# Fitting a helical minibinder to an HTH-type transcriptional regulator

The starting design is a 90-residue minibinder that lays its first and third helices against a largely helical surface of its target, an HTH-type transcriptional regulator from the Bacteroidota/Chlorobiota group.

Target: MASHWGINRTMAQIHALLYATAQPLDTDEIMERLQISRGNANMNLRGLVDWNLVRKTHQSGSRKDYFVAEQDVWTITTTIIEERQRREIKPVQEALDGVAHDLRAHAEAVDADAALADRVEALVEIMEVFDGFTQALLPLVRGRNTEKVRRVTRFASKLRRPREEG

Starting binder: DDDDEEEIDIELLALINENFDAFLEIIKAFVKDVDVAIKQVEDALSKLNKLLEKFEKNEDADEDIIEIVKLFIKLFSKILKILKRPKKKQ

Here is the predicted structure of the unmutated complex.
Amino acid sequence: MASHWGINRTMAQIHALLYATAQPLDTDEIMERLQISRGNANMNLRGLVDWNLVRKTHQSGSRKDYFVAEQDVWTITTTIIEERQRREIKPVQEALDGVAHDLRAHAEAVDADAALADRVEALVEIMEVFDGFTQALLPLVRGRNTEKVRRVTRFASKLRRPREEG
Amino acid sequence: DDDDEEEIDIELLALINENFDAFLEIIKAFVKDVDVAIKQVEDALSKLNKLLEKFEKNEDADEDIIEIVKLFIKLFSKILKILKRPKKKQ
């Protein structure tokens, strides 16, 4: 897979299995299909639940926990954008801000590294542009999810209305 | 109709993730070689502009999808300006 979505390989495999199956699986089934230990499965399932990509559910007549993947592509996208922003982008931004501060404070001592200082400043600016872009992107993705709900609700209302004489 | 709409949503999701990945690769490239980063931004812009033309010719295209593509174009255009800024000689 070209994209890892900022999660480890085993977590991605479990997510792909649950998404493709689109039916609840318990931990034993996941262990068997992926040939992983119970500890490994439990840890990664907890991670997927924490990411809101997978939820726990129960089957009637069973005391086992079952897991099912989110199937709404727009919800998955929103979740991934927010988690990648928090886990991958923000730490880089904070580190670059720190390096930029240090370089400004020691400008004379780092004359030989003027190219580095220029690159760090440009990277800080690029990260700020990306932050602004993400702030504009997320409402559009969320708004599309809301429109999907509105269309379903409007359709249901038409089914409950009496037929009109036309 | 529903299958066509879901297919477009999946393609846009893939586009969003691909351009997020492209952004991260551009950052990594810029640390090492600015010319590689510039080329990567230019490639991303070329793909996005072609996609925008495709959607604008399709009168049924969702306005939100067009807006998302335009946001990506704005992002990479601003990045390109930063990357192409003249450097001080010291």

Binder residues Phe20, Phe23, Ile27, Leu71 and Leu75 cover a hydrophobic stretch of the target that includes Ile126, Met127, Phe130 and Phe133. Around it, the binder's Asp21 and Arg85 form salt bridges with the target's Arg84 and Glu125.

All structures and binding changes here are computed predictions, not laboratory measurements. Each variant is built on the best design so far, the working design, and compared with it. Substitutions are always in the binder, and the residues they touch belong to the target.

## 1. Asp9→Glu and Leu75→Phe

Asp9 hydrogen-bonds to Trp74 and pairs with Arg144, while Leu75 sits against Val129, Phe130 and Phe133. The modelled interaction is essentially unchanged, so neither substitution is kept. Glu9 trades its old partners for Val73. Phe75 meets the same residues as leucine, suggesting room for a ring but little reward.

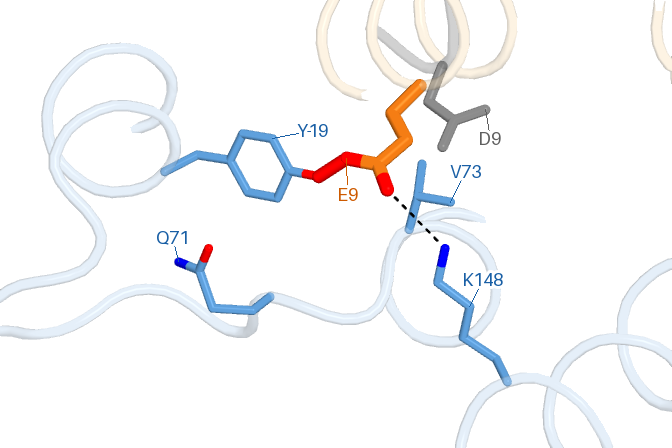
Asp9→Glu near the target's Tyr19, Val73 and Lys148, with the old side chain gray, the new one orange and target residues blue. In every panel, a dashed line is a polar contact in that particular model; only those that persist from model to model count as bonds in the text.

## 2. Leu12→Val, Leu24→Asp, Ile27→Phe and Phe30→Trp

Leu12 touches Trp74, Leu24 touches Glu88, and Ile27 and Phe30 flank Leu123. This variant underperforms in silico and is dropped. Asp24 leaves Glu88 for a salt bridge with Arg84, while the others keep their partners. The larger rings may fit poorly, or a carboxylate may be unwelcome near Glu88.

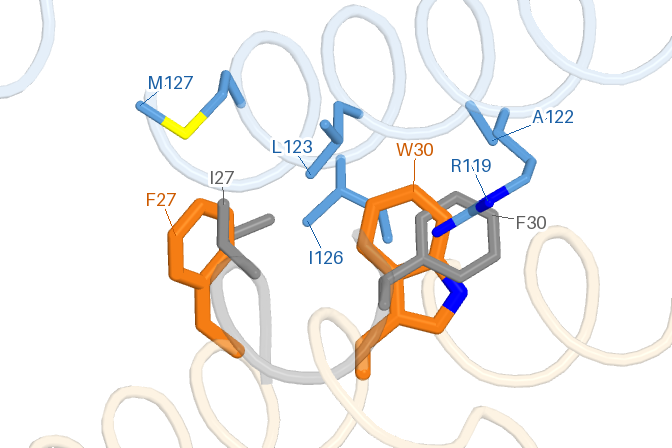
Phe30→Trp and Ile27→Phe beside the target's Arg119, Leu123 and Met127.

## 3. Leu75→Val and Arg85→Lys

Leu75 lies in the central hydrophobic patch, and Arg85 pairs with Glu125. The predicted effect is neutral, and the working design stays. Val75 retains its neighbors, but Lys85 finds no lasting partner. The Glu125 salt bridge therefore looks dispensable here.

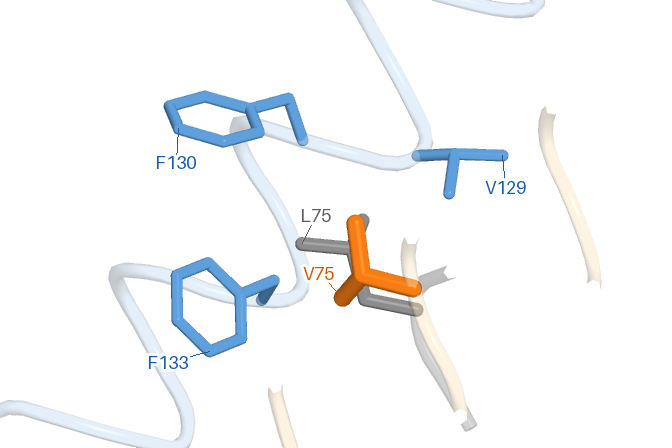
Leu75→Val against the target's Val129, Phe130 and Phe133.

## 4. Val31→Thr and Pro86→Phe

Val31 only grazes Arg119 and Leu123, and Pro86 makes no consistent contact. The modelled interaction gets stronger, and both substitutions enter the working design. Thr31 remains peripheral, whereas Phe86 reaches Asp118, Arg119 and Ala122. A ring covering small Ala122 and the stems of its charged neighbors is a plausible explanation, as is removing a proline from a helix, though neither is tested alone.

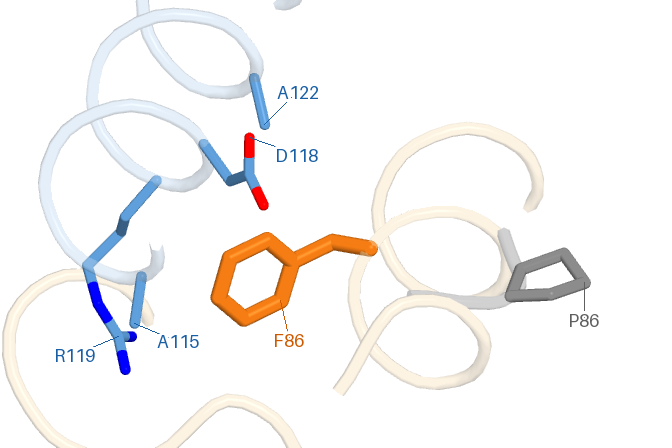
Pro86→Phe beside the target's Asp118, Arg119 and Ala122.

## 5. Asn17→Leu and Leu24→Ala

Asn17 touches His4 and hydrogen-bonds to Arg84, including a backbone bond. Leu24 rests against Glu88 and Ile89. The pair is inferior by the score and is discarded. Leu17 touches Trp5, but its side chain cannot hydrogen-bond, and Ala24 falls short of the target. Either loss could be responsible.

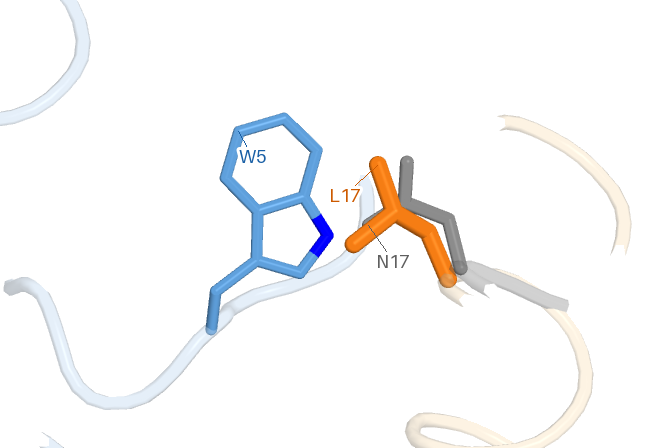
Asn17→Leu next to the target's Trp5.

## 6. Thr31→Val and Ile82→Val

Thr31 sits at the fringe, while Ile82 contacts Ala122, Glu125 and Ile126. Predicted binding holds level, and neither change is adopted. Val82 keeps those partners despite being smaller. Restoring Val31 has no evident cost, which points toward Phe86 as the useful part of variant 4.

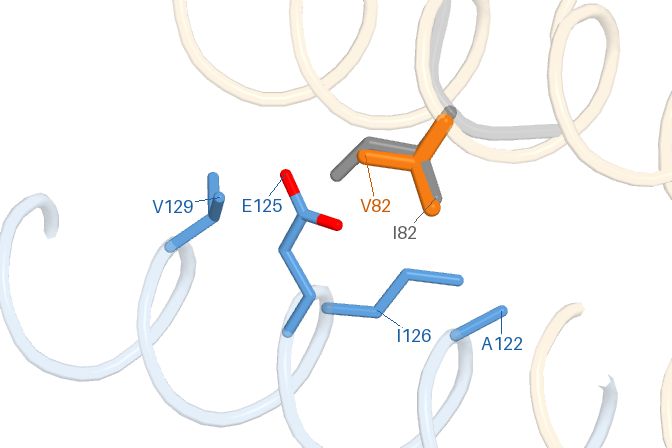
Ile82→Val facing the target's Ala122, Glu125 and Ile126.

## 7. Leu12→Glu, Leu83→Tyr, Arg85→Leu and Phe86→Met

Leu12 now spans Val73, Trp74 and Thr77, and Leu83 brushes Ile126. Arg85 pairs with Glu125, and Phe86 covers Asp118, Arg119 and Ala122. The predicted effect is negative, so the set is rejected. The binder shifts position: Glu12 keeps only Trp74, Met86 loses Ala122, and Tyr83 and Leu85 have no stable partners. Reduced nonpolar coverage at both ends of the interface may be the cost.

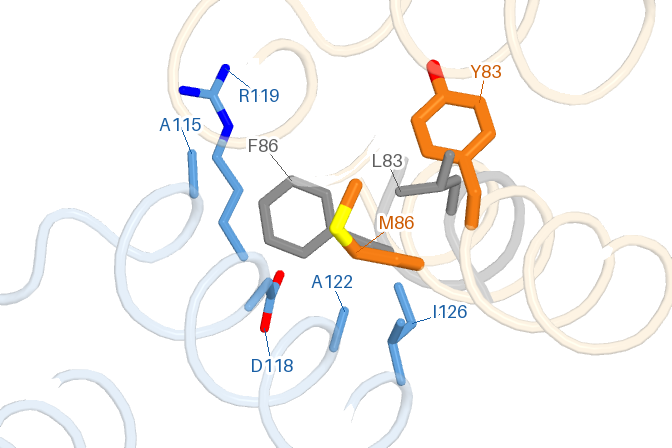
Phe86→Met and Leu83→Tyr near the target's Asp118, Arg119, Ala122 and Ile126.

## 8. Asp9→Glu and Leu71→Phe

Asp9 currently touches Val73, and Leu71 meets Phe133, Ala136 and Leu137. The variant performs comparably in silico, leaving the working design as it is. Glu9 adds a hydrogen bond to Tyr19, and Phe71 keeps leucine's partners. An extra hydrogen bond, it seems, need not improve the prediction.

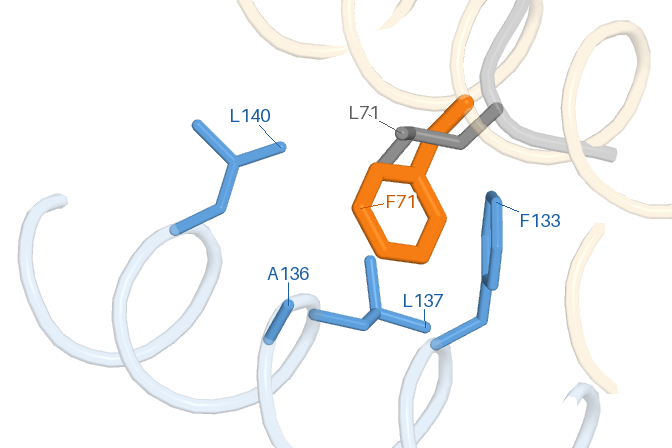
Leu71→Phe among the target's Phe133, Ala136, Leu137 and Leu140.

## 9. Asp21→Glu and Thr31→Val

Asp21 forms a salt bridge with Arg84, and Thr31 lightly touches Arg119 and Leu123. The modelled interaction gets weaker, and both changes are set aside. Glu21 preserves the bridge, but the binder's Asn17 loses its backbone hydrogen bond to Arg84. Since Val31 was tolerated in variant 6, the longer acid is the likelier culprit, perhaps disturbing the geometry around that arginine.

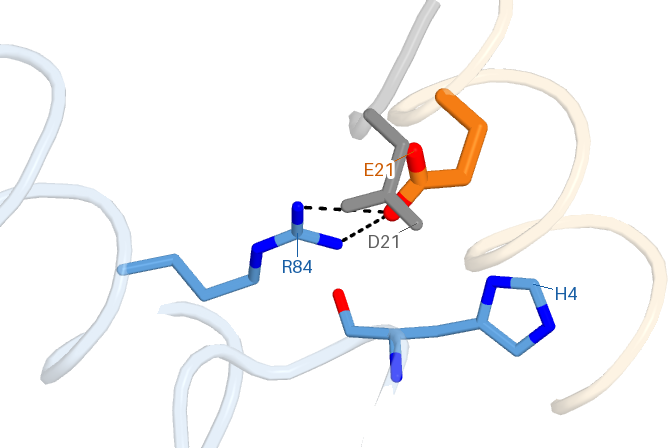
Asp21→Glu with the target's His4 and Arg84.

## 10. Asp21→Trp, Ile27→Val, Leu75→Ile and Ile79→Val

Asp21 pairs with Arg84, while Ile27, Leu75 and Ile79 cover the hydrophobic stretch from Leu123 to Phe133. The combination underperforms in silico and is not retained. Trp21 gives up the salt bridge and touches His4. Val27 makes only glancing contact, Ile75 loses Phe130, and Val79 still reaches Ile126. Looser packing and the missing charge probably outweigh new salt bridges from the binder's Glu5 and Asp9.

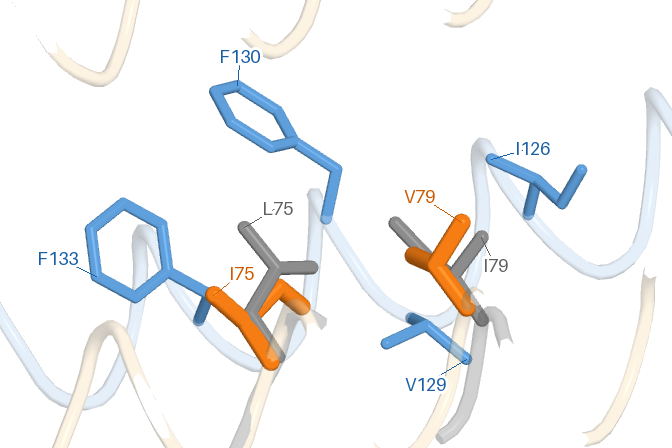
Leu75→Ile and Ile79→Val over the target's Ile126, Val129, Phe130 and Phe133.

## 11. Leu13→Ile and Ile27→Leu

Leu13 contacts Val73 and Ile76, while Ile27 contacts Leu123, Ile126 and Met127. This pair is superior by the score and is carried forward. Ile13 keeps the same neighbors, and Leu27 narrows its contact to Met127. The contacts do not explain the gain, though moving a side-chain branch can alter fit without changing size.

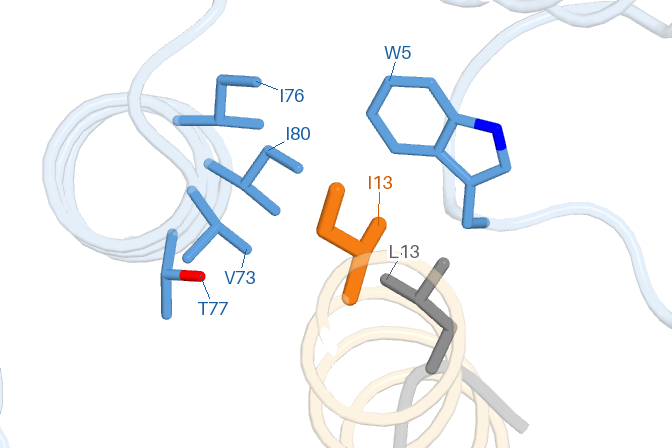
Leu13→Ile near the target's Val73, Ile76, Thr77 and Ile80.

## 12. Glu6→Thr, Asp9→Glu, Asn17→His and Phe30→Leu

Glu6 has no regular partner, Asp9 engages Tyr19 and Val73, and Asn17 touches Trp5 and hydrogen-bonds to Arg84. Phe30 lies across Arg119, Ala122, Leu123 and Ile126. The predicted effect is positive, and all four join the working design.

Thr6 reaches Tyr19 and Ala20, Glu9 leans more fully on Tyr19, and the binder's Ile10 also meets that ring. His17 keeps the Arg84 hydrogen bonds while adding Ile80. Leu30 retains Leu123 and a backbone hydrogen bond to Arg119. Broader coverage around Tyr19 may help, but no single substitution can claim the gain.

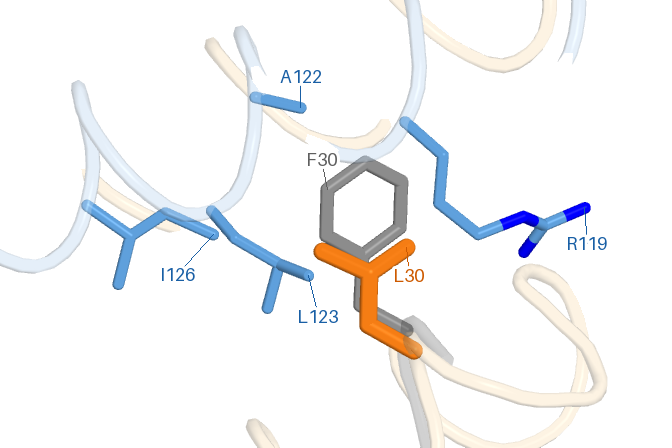
Phe30→Leu beside the target's Arg119, Ala122, Leu123 and Ile126.

## 13. His17→Leu, Asp21→Trp, Lys32→Glu and Asp64→Leu

His17 and Asp21 both hold Arg84, with Asp21 also hydrogen-bonding to Trp5. Lys32 skims Arg119, and Asp64 pairs with Lys148 beside Trp74, Leu140 and Asn145. The modelled interaction gets much weaker, and nothing is kept.

Leu17 touches Trp51 and Ile80, Trp21 touches His4, Leu64 touches Leu140 and Arg144, and Glu32 loses contact. These nonpolar contacts apparently cannot replace the lost hydrogen bonds and salt bridges. Removing both polar partners of Arg84 may be especially costly, since a charged group at an interface needs compensation for the water it sheds.

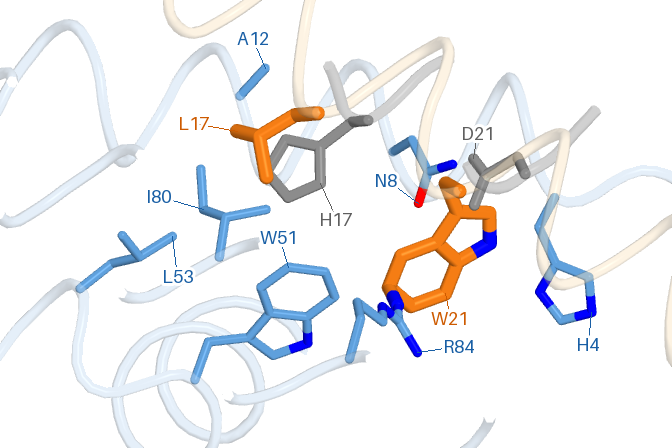
His17→Leu and Asp21→Trp around the target's His4, Trp51, Ile80 and Arg84.

## 14. Ile16→Ser, Leu30→Met, Thr31→Glu and Ile82→Asn

Ile16 covers Thr77, Ile80 and Ile81, and Ile82 covers Ala122, Glu125 and Ile126. Leu30 meets Arg119 and Leu123, which Thr31 just reaches. The variant is inferior by the score, so the working design stands. Met30 preserves leucine's contacts and Glu31 stays marginal, but Ser16 keeps only Ile80 and Asn82 hardly engages. Putting polar groups on these largely hydrophobic patches is the likely problem.

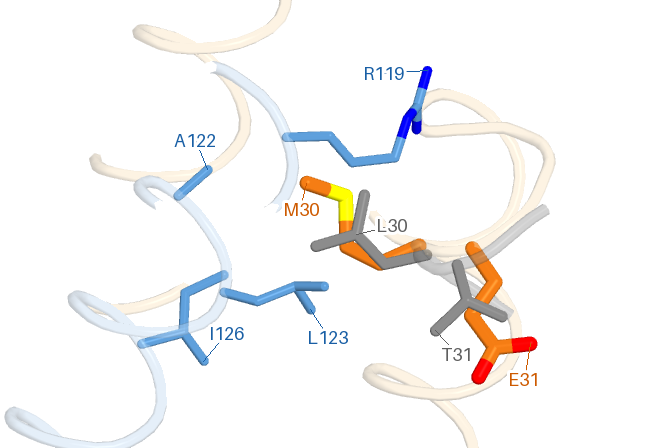
Leu30→Met and Thr31→Glu near the target's Arg119 and Leu123.

## 15. Asp3→Glu and Ile82→Val

Asp3 has no persistent contact, and Ile82 sits against Ala122, Glu125 and Ile126. The predicted effect is negligible, and neither is kept. Glu3 remains unengaged, while Val82 again holds isoleucine's partners, suggesting that a slightly smaller nonpolar side chain suffices.

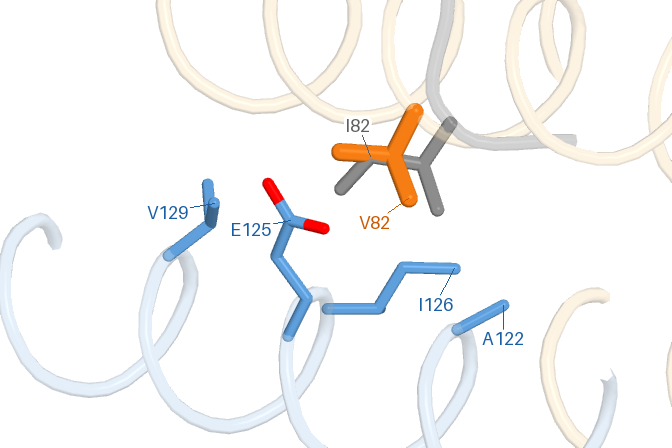
Ile82→Val alongside the target's Ala122, Glu125, Ile126 and Val129.

## What this target wants from a binder

The best design is variant 12, which carries Glu6→Thr, Asp9→Glu, Leu13→Ile, Asn17→His, Ile27→Leu, Phe30→Leu, Val31→Thr and Pro86→Phe. It far outperforms the start in silico, with a confidently predicted interface.

Final binder: DDDDETEIEIELIALIHENFDAFLEILKALTKDVDVAIKQVEDALSKLNKLLEKFEKNEDADEDIIEIVKLFIKLFSKILKILKRFKKKQ

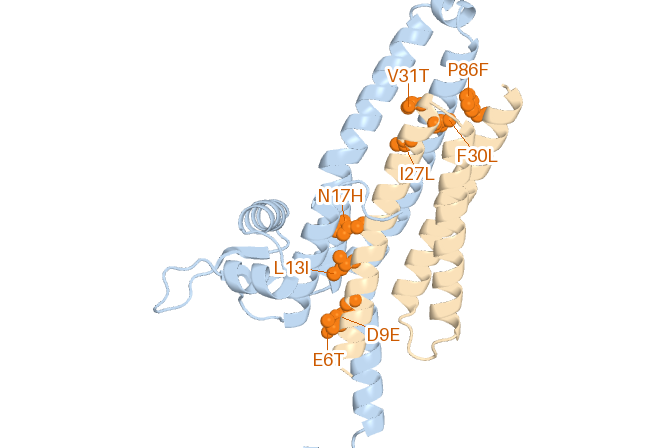
The final complex, with the target pale blue, the binder pale orange and side chains that differ from the start shown as orange spheres.

The predictions favor a broad hydrophobic face. Binder residues Phe20, Phe23, Leu27, Ile68, Leu71, Leu75 and Ile79 cover the target from Ile126 to Val141, while Leu12, Ile13 and Ile16 cover Val73 to Ile81. Binder positions 71, 75 and 82 tolerate some change in nonpolar size.

At the edges, the models favor an aromatic ring at binder position 86 over the target's Ala122, and Thr6, Glu9 and Ile10 around its Tyr19. The target's Arg84 appears to want polar partners: a hydrogen-bonding residue at binder position 17 and a short acid at 21. The salt bridge from binder Arg85 seems less important.

Most of these preferences are inferred from combined substitutions. With that caution, the predictions argue against polar residues at binder positions 12, 16 and 82, shrinking Leu24, enlarging positions 27 and 30 together, and replacing the polar side chains at 17, 21 and 64 with hydrophobic ones.